The binder covers a patch of Nitrosopumilales DNA primase made mostly of loops and edged by short stretches of helix, where exposed hydrophobic side chains lie between charged ones. It is a 68-residue helical minibinder that faces this surface with its second and fourth helices.

Target sequence: MEELTPQRVADILKDATKDIKQQTTEPKKVSEVDKQLADATSKVYNDLNETLEAVGLDSNNEQLFKVPISELVDKLSTQTGIKYLILDGIITQRLLDGANQSGIEYIVGHRIANVSNSDGVILKTFTELGIT

Starting binder sequence: SKIEEFAKKLLETLSEDELDEFLEAFQQGNLAPVVELMEKAGVKPEEITPEEFYKVYKKILKALAEKS

Predicted structure:
Amino acid sequence: MEELTPQRVADILKDATKDIKQQTTEPKKVSEVDKQLADATSKVYNDLNETLEAVGLDSNNEQLFKVPISELVDKLSTQTGIKYLILDGIITQRLLDGANQSGIEYIVGHRIANVSNSDGVILKTFTELGIT
Amino acid sequence: SKIEEFAKKLLETLSEDELDEFLEAFQQGNLAPVVELMEKAGVKPEEITPEEFYKVYKKILKALAEKS
Repeated sequence: MEELTPQRVADILKDATKDIKQQTTEPKKVSEVDKQLADATSKVYNDLNETLEAVGLDSNNEQLFKVPISELVDKLSTQTGIKYLILDGIITQRLLDGANQSGIEYIVGHRIANVSNSDGVILKTFTELGIT
Repeated sequence: SKIEEFAKKLLETLSEDELDEFLEAFQQGNLAPVVELMEKAGVKPEEITPEEFYKVYKKILKALAEKS
């Protein structure tokens, strides 16, 4: 019947955005790197949220790709130059492993699963960055 | 509501690791683990539409994000 792709669920976006996460994004110590990450993330968030897609940005905050999360790990294996990875989903061990192999420095998502081996990659949530 | 009930059963029945597995499988479009985990939680995946699946996914994702 209907697939669960972002294109078909765009109308669901209205119902899913009823929640407001404003004031709790409070100043937990944001480093200079976190400021750069929040800035890069904010530029793509409105187009990304509620799509089940991921965006890769280079060191100049230029978009390298935007793909469904289901294709993300494969994309990481062929794409070079990715500094930031931002996704409308959960950051998982599989994704982190792919990011480590691709030299990605930052991953942002809605939730971070119980992952290991994250020393080389900074993981953040949209909430931690003050993005709703 | 039906979506809230399904999400609540999943949150109450599944471990945090299983909930993360549910979220991962869903975003990958891998429906077999999604169905298996829903059945484990006592909810019938055939009773909801794809749009309702997505709303359940989002409720769980939000609930787990707020606990962190």

Every structure and binding outcome here is computed, not measured. Each trial mutates the reference, meaning the best design so far. Mutated residues belong to the binder, and the partners they contact belong to the target.

Problem: The first trial is E16->Q/E24->L/Y54->H/L64->E. E16 forms a salt bridge with the target's R111, E24 rests on T92, Y54 lies against E50 and L52 and hydrogen-bonds to the E50 backbone, and L64 contacts R111. What happens to binding?

Solution: The mutations are predicted to weaken binding greatly, and the starting design remains the reference. No reliable pose emerges, so the loss cannot be traced to one position.

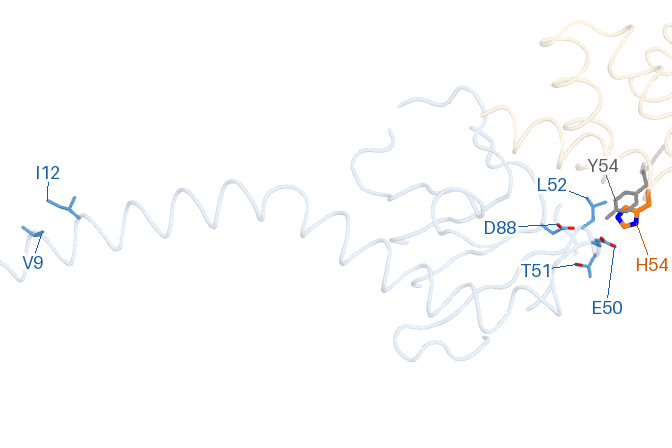
Y54->H near the target's E50, L52 and D88, with the old side chain gray, the new one orange and target residues blue. The close-ups each come from a single predicted structure, whose polar contacts are dashed; the description keeps to bonds found in a majority of the models.

Problem: D17 grazes the target's N114, E24 rests on T92, Q28 skims I69, S70 and R94, and L64 contacts R111. How does D17->N/E24->N/Q28->M/L64->Q fare?

Solution: Predicted binding weakens sharply, and the reference stays. N24 and Q64 keep their partners, M28 meets S70, and N17 has no steady contact. These modest differences do not explain the drop.

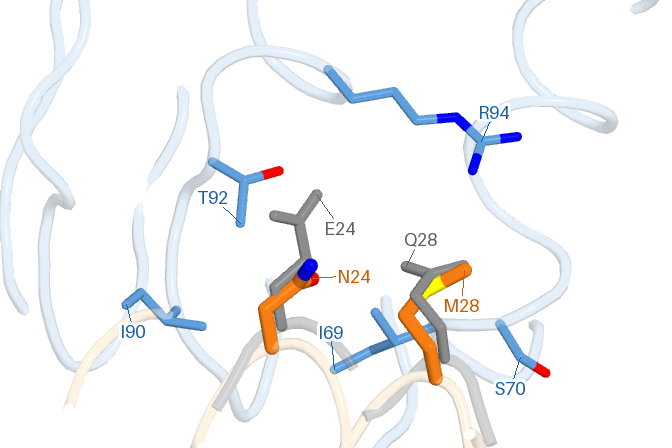
E24->N/Q28->M near the target's I69, S70, T92 and R94.

Problem: L23 sits against the target's I90, Y57 against L52, and L61 against H110. What does L23->T/Y57->R/L61->I do?

Solution: It is predicted to weaken binding severely and is dropped. The binder finds no dependable pose. Polar threonine and charged arginine are probably poor partners for I90 and L52.

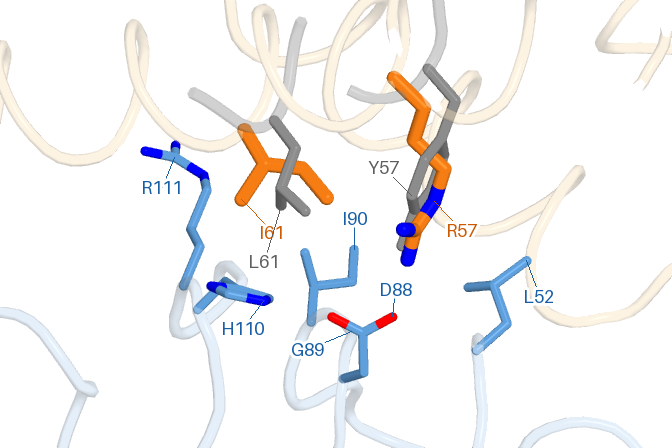
Y57->R/L61->I near the target's L52, I90 and H110.

Problem: Q27 touches the target's I69 and hydrogen-bonds to the I90 backbone, while L31 and E51 have no steady partner. What follows from Q27->L/L31->M/E51->F?

Solution: Binding is predicted to weaken, so the reference holds. L27 still touches I69, but its side chain cannot hydrogen-bond, a plausible cause. The pose shifts, and the binder's F26 leaves the target's L52.

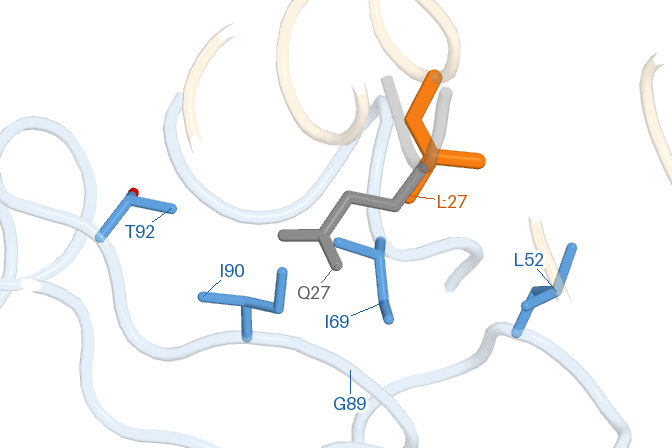
Q27->L near the target's I69 and I90.

Problem: The binder's P50 has no steady contact, Y54 engages the target's E50 and L52, and A65 brushes H110. How does P50->D/Y54->Q/A65->F compare?

Solution: This set is predicted to weaken binding and is not kept. Q54 hardly reaches E50 or L52, suggesting that the tyrosine ring is missed. F65 meets T127, and the binder's K58 switches its salt bridge from E50 to D88.

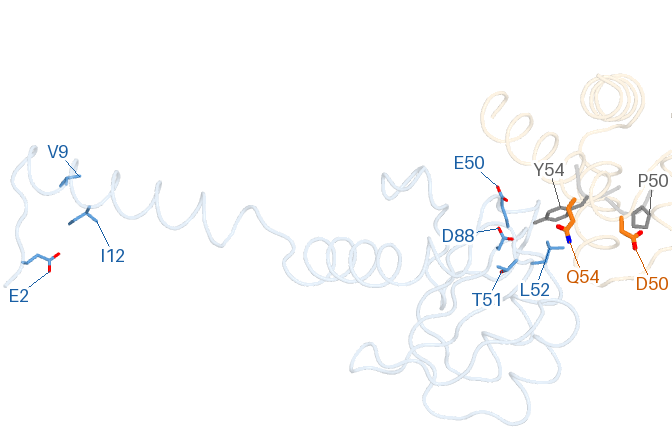
Y54->Q/P50->D near the target's E50, T51 and L52.

Problem: E24 rests on the target's T92, Q27 engages I69 and I90, and K58 pairs with E50. What comes of E24->R/Q27->E/K58->I?

Solution: A large weakening of binding is predicted, and the reference is unchanged. No pose is trustworthy. One possible cause is that glutamate, unlike glutamine, cannot donate a hydrogen bond to the I90 backbone.

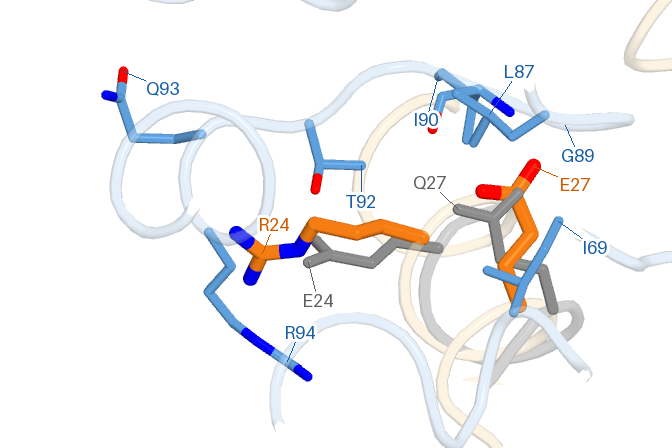
E24->R/Q27->E near the target's I69, I90 and T92, with the variant laid onto the reference pose.

Problem: K8 and E66 have no steady partners, and Q28 skims the target's I69, S70 and R94. What is the effect of K8->R/Q28->F/E66->A?

Solution: The trio is predicted to strengthen binding and becomes the reference. F28 lies against I69 and R94, and as the only mutated residue in contact it is the likeliest contributor. In the shifted pose, the binder's Q27 gains a backbone hydrogen bond with S70, and K58 trades its E50 salt bridge for bonds to D88 and H110.

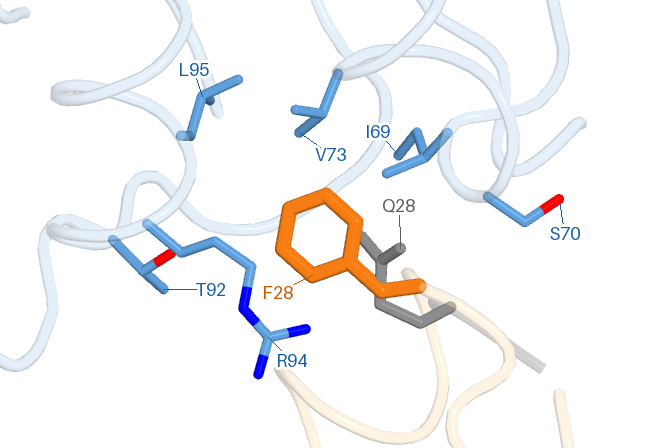
Q28->F near the target's I69, V73 and R94.

Problem: E21 has no steady contact, L23 sits on the target's I90, and Q27 touches L52, I69 and I90, hydrogen-bonding to the S70 and I90 backbones. What about E21->N/L23->M/Q27->W?

Solution: These mutations are predicted to weaken binding and are discarded. W27 reaches I69, L87 and L95 without the hydrogen bonds, and M23 only grazes I90. The bulky ring may drive the pose shift that takes the binder's F28 off I69.

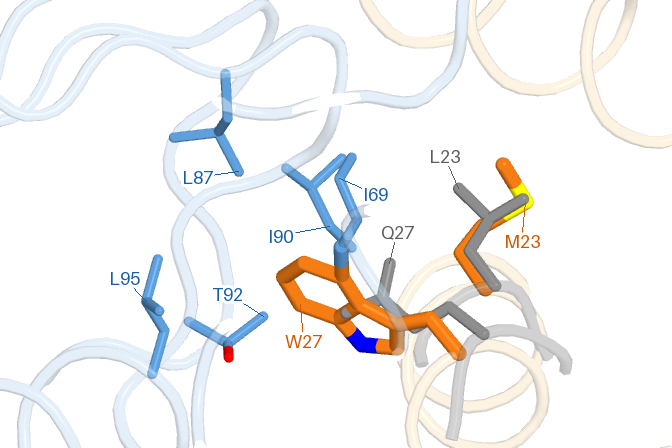
Q27->W/L23->M near the target's I69, I90 and L95, with the old binder laid onto the new pose.

Problem: D17 grazes the target's N114, K58 bonds to D88 and H110, and L61 touches H110 and R111. Where does D17->N/K58->M/L61->I lead?

Solution: Predicted binding strengthens, and all three mutations carry forward. M58 lies against H110, I61 contacts I90 and H110, and the binder's Y54 now touches D88. Nonpolar packing here seems to outweigh the lost salt bridge, though no mutation is tested alone.

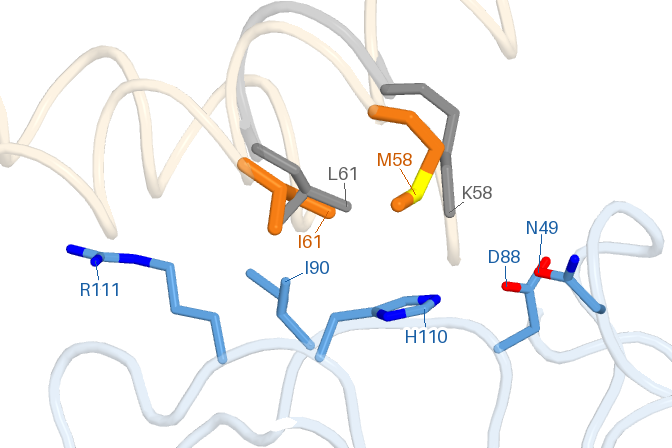
L61->I/K58->M near the target's D88, I90 and H110.

Problem: E16 pairs with the target's R111, F26 and Y57 touch L52, and F28 covers I69, V73 and R94. How does E16->Y/F26->L/F28->Y/Y57->F turn out?

Solution: Predicted binding is about the same, and the reference stays. Y16 and L26 lose contact. Y28 adds a hydrogen bond to T92 as the binder's E24 loses its own, and F57 touches L52 and G89. Gains and losses may cancel.

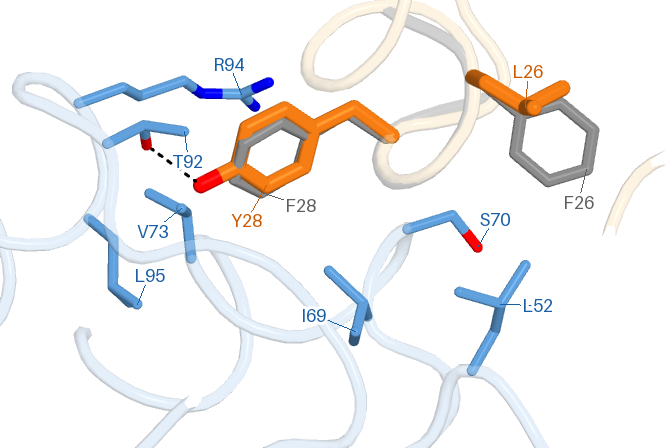
F28->Y/F26->L near the target's L52, I69, T92 and R94.

Problem: E4 and the loop residue N30 have no steady partners, and N17 grazes the target's N114. What does E4->M/N17->D/N30->E bring?

Solution: No real change in binding is predicted, so none is kept. E30 forms a salt bridge with R94, perhaps too exposed to water to count for much. Reverting position 17 suggests it contributed little to the earlier gain.

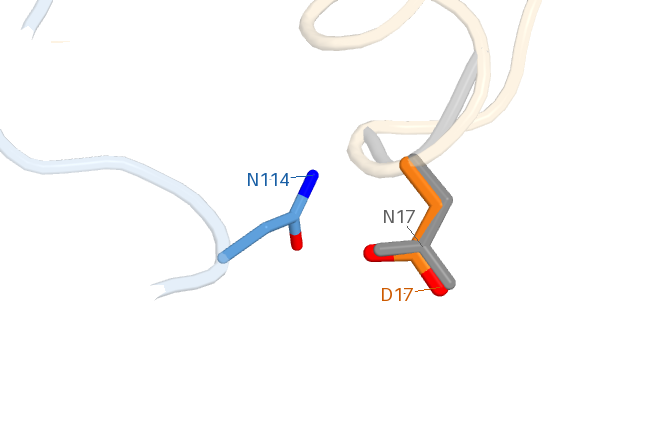
N17->D beside the target's N114.

Problem: The binder's P33 and L37, in helix 3, and E52, in helix 4, make no steady target contact. What results from P33->T/L37->Y/E52->D?

Solution: Binding is predicted to hold level, and so the reference remains. The new residues also stay clear of the target, which likely explains the tolerance.

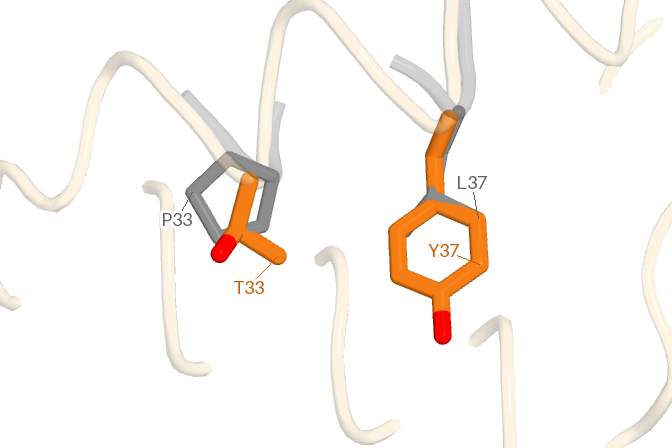
P33->T/L37->Y, with no target residue close enough to draw.

Problem: E24 hydrogen-bonds to the target's T92, and Y54 to D88 and the E50 backbone. Y57 touches L52, and L64 touches R111. How does E24->L/Y54->F/Y57->H/L64->M do?

Solution: It is predicted to weaken binding substantially and is set aside. All four positions still touch the target, but L24 and F54 lose their hydrogen bonds, and the binder's M58 leaves H110. Greasy contact apparently cannot replace those polar links.

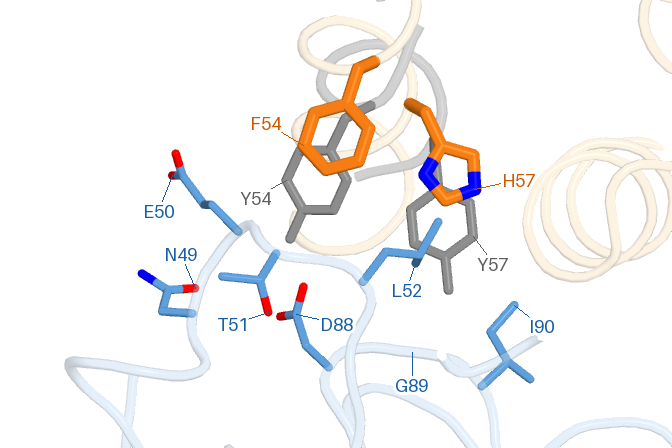
Y54->F/Y57->H near the target's E50, L52 and D88.

Problem: N17 grazes the target's N114, D20 pairs with R111 and touches A113, and L64 rests on R111. What happens with N17->F/D20->N/L64->Y?

Solution: Much weaker binding is predicted, leaving the reference in place. Neutral N20 hydrogen-bonds to N114 instead of pairing with R111, a likely cost. Y64 still touches R111, though its bulk may also matter.

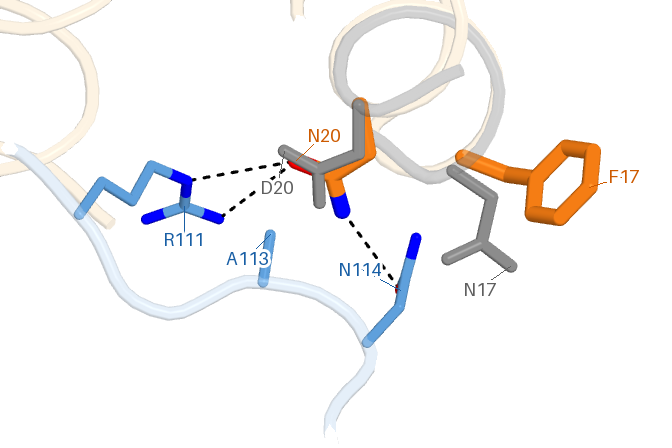
D20->N/N17->F near the target's R111, A113 and N114.

Problem: Q27 bonds to the target's S70 and I90 backbones, Y57 touches L52, and L64 touches R111. What is the result of Q27->L/Y57->E/L64->Q?

Solution: The combination is predicted to weaken binding heavily and is dropped. No convincing pose forms. Losing the glutamine amide while placing a charge beside L52 could account for this.

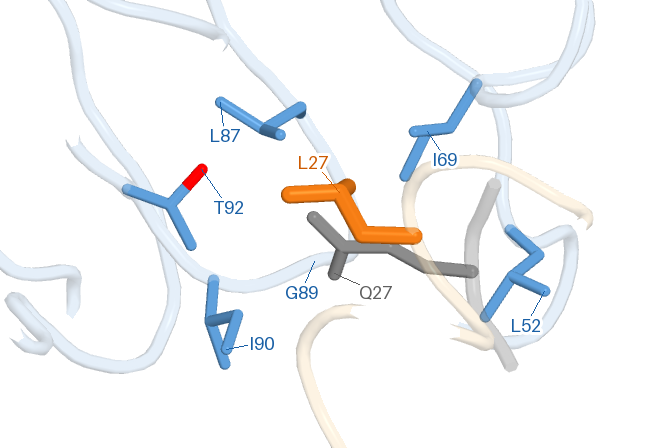
Q27->L near the target's L52, I69 and I90, with the variant laid onto the reference pose.

Problem: E16 and L64 both meet the target's R111, Q27 bonds to S70 and I90, and Y54 bonds to E50 and D88. How does E16->Y/Q27->I/Y54->N/L64->D fare?

Solution: Predicted binding weakens steeply, and the reference stands. The pose shifts, with I27 keeping only I69 and N54 only L52. D64 gains a salt bridge to R111, which seemingly cannot repay the lost hydrogen bonds.

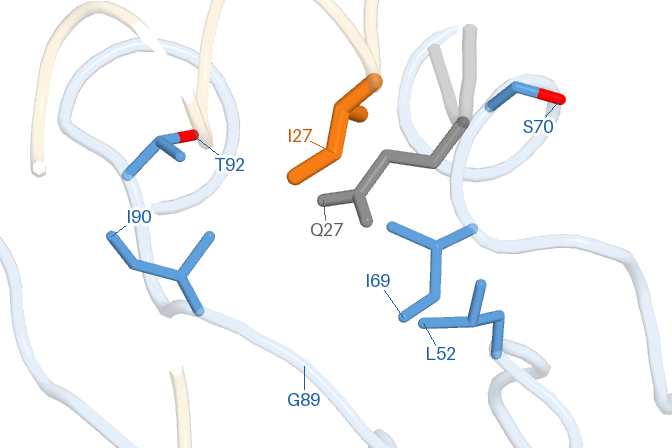
Q27->I near the target's I69, S70 and I90.

Problem: E4, E5 and T13, in helix 1, and F53, in helix 4, have no steady target partners. What does E4->M/E5->R/T13->I/F53->M do?

Solution: It is predicted to strengthen binding and becomes the reference. None of the new residues steadily touches the target, so contacts do not explain the gain. An effect on the binder's own fold is possible.

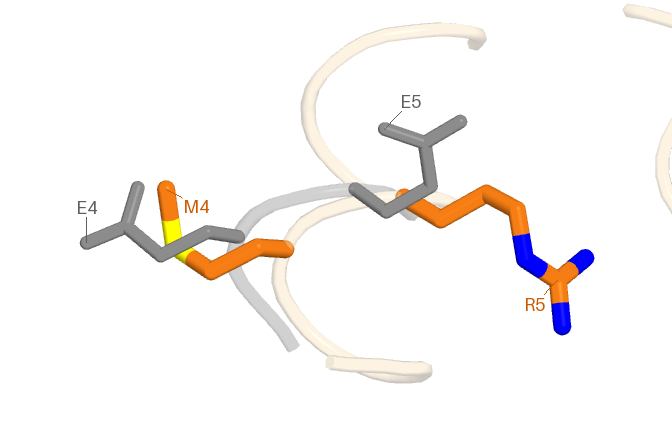
E4->M/E5->R, with no target residue close enough to draw.

Problem: N17 grazes the target's N114, Q27 engages I69, S70 and I90, Y54 bonds to E50 and D88, and M58 rests on H110. What follows from N17->L/Q27->Y/Y54->N/M58->H?

Solution: The set is predicted to weaken binding markedly and is not adopted. Y27 keeps a hydrogen bond to I90 but loses S70, N54 touches only L52, and H58 leaves H110 and bonds to D88. The binder's F26 and F28 lose L52 and I69, suggesting a poorer overall fit.

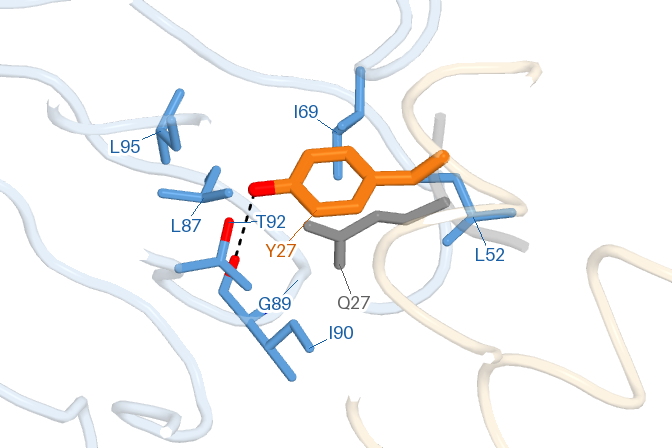
Q27->Y near the target's L52, I69 and I90.

Problem: E12, N30 and K55 lack steady contact with the target. How does E12->N/N30->E/K55->R compare?

Solution: Binding is predicted to stay much as it is, and the reference is retained. E30 pairs with R94 and R55 with E50, while the binder's Y54 loses its hydrogen bond to the E50 backbone. Salt bridges at the rim again appear to add little.

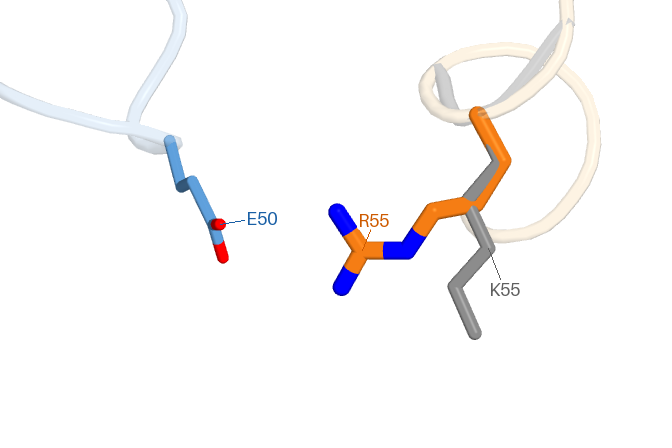
K55->R beside the target's E50, with the old binder laid onto the new pose.

The best design carries E4->M/E5->R/K8->R/T13->I/D17->N/Q28->F/F53->M/K58->M/L61->I/E66->A. It has a confidently modelled interface and is predicted to bind far more strongly than the start.

Final binder sequence: SKIMRFARKLLEILSENELDEFLEAFQFGNLAPVVELMEKAGVKPEEITPEEMYKVYMKIIKALAAKS

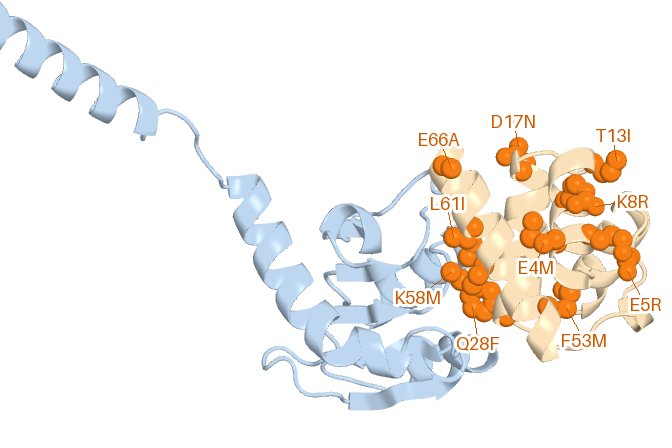
The final complex, with the target pale blue, the binder pale orange and side chains that differ from the start as orange spheres.

The predictions favor a binder that combines nonpolar packing with well-placed hydrogen bonds, although every trial changes several residues, so individual roles are inferred. On helix 2, they favor glutamine at 27 to bond with the target's I90 backbone, an aromatic ring at 28 over I69, leucine at 23 against I90, glutamate at 24 for T92, and aspartate at 20 for R111. On helix 4, they favor tyrosine at 54 to span the target's E50, L52 and D88, tyrosine or phenylalanine at 57 over L52, methionine at 58 and isoleucine at 61 against H110, and leucine at 64 on R111.

The binder's E16 and F26 appear more negotiable, and extra salt bridges at the rim bring no predicted gain. The predictions argue against putting a charge at 57, neutralizing D20, or replacing L23, E24, Q27, Y54 or L64, since every variant that does so is predicted to weaken binding.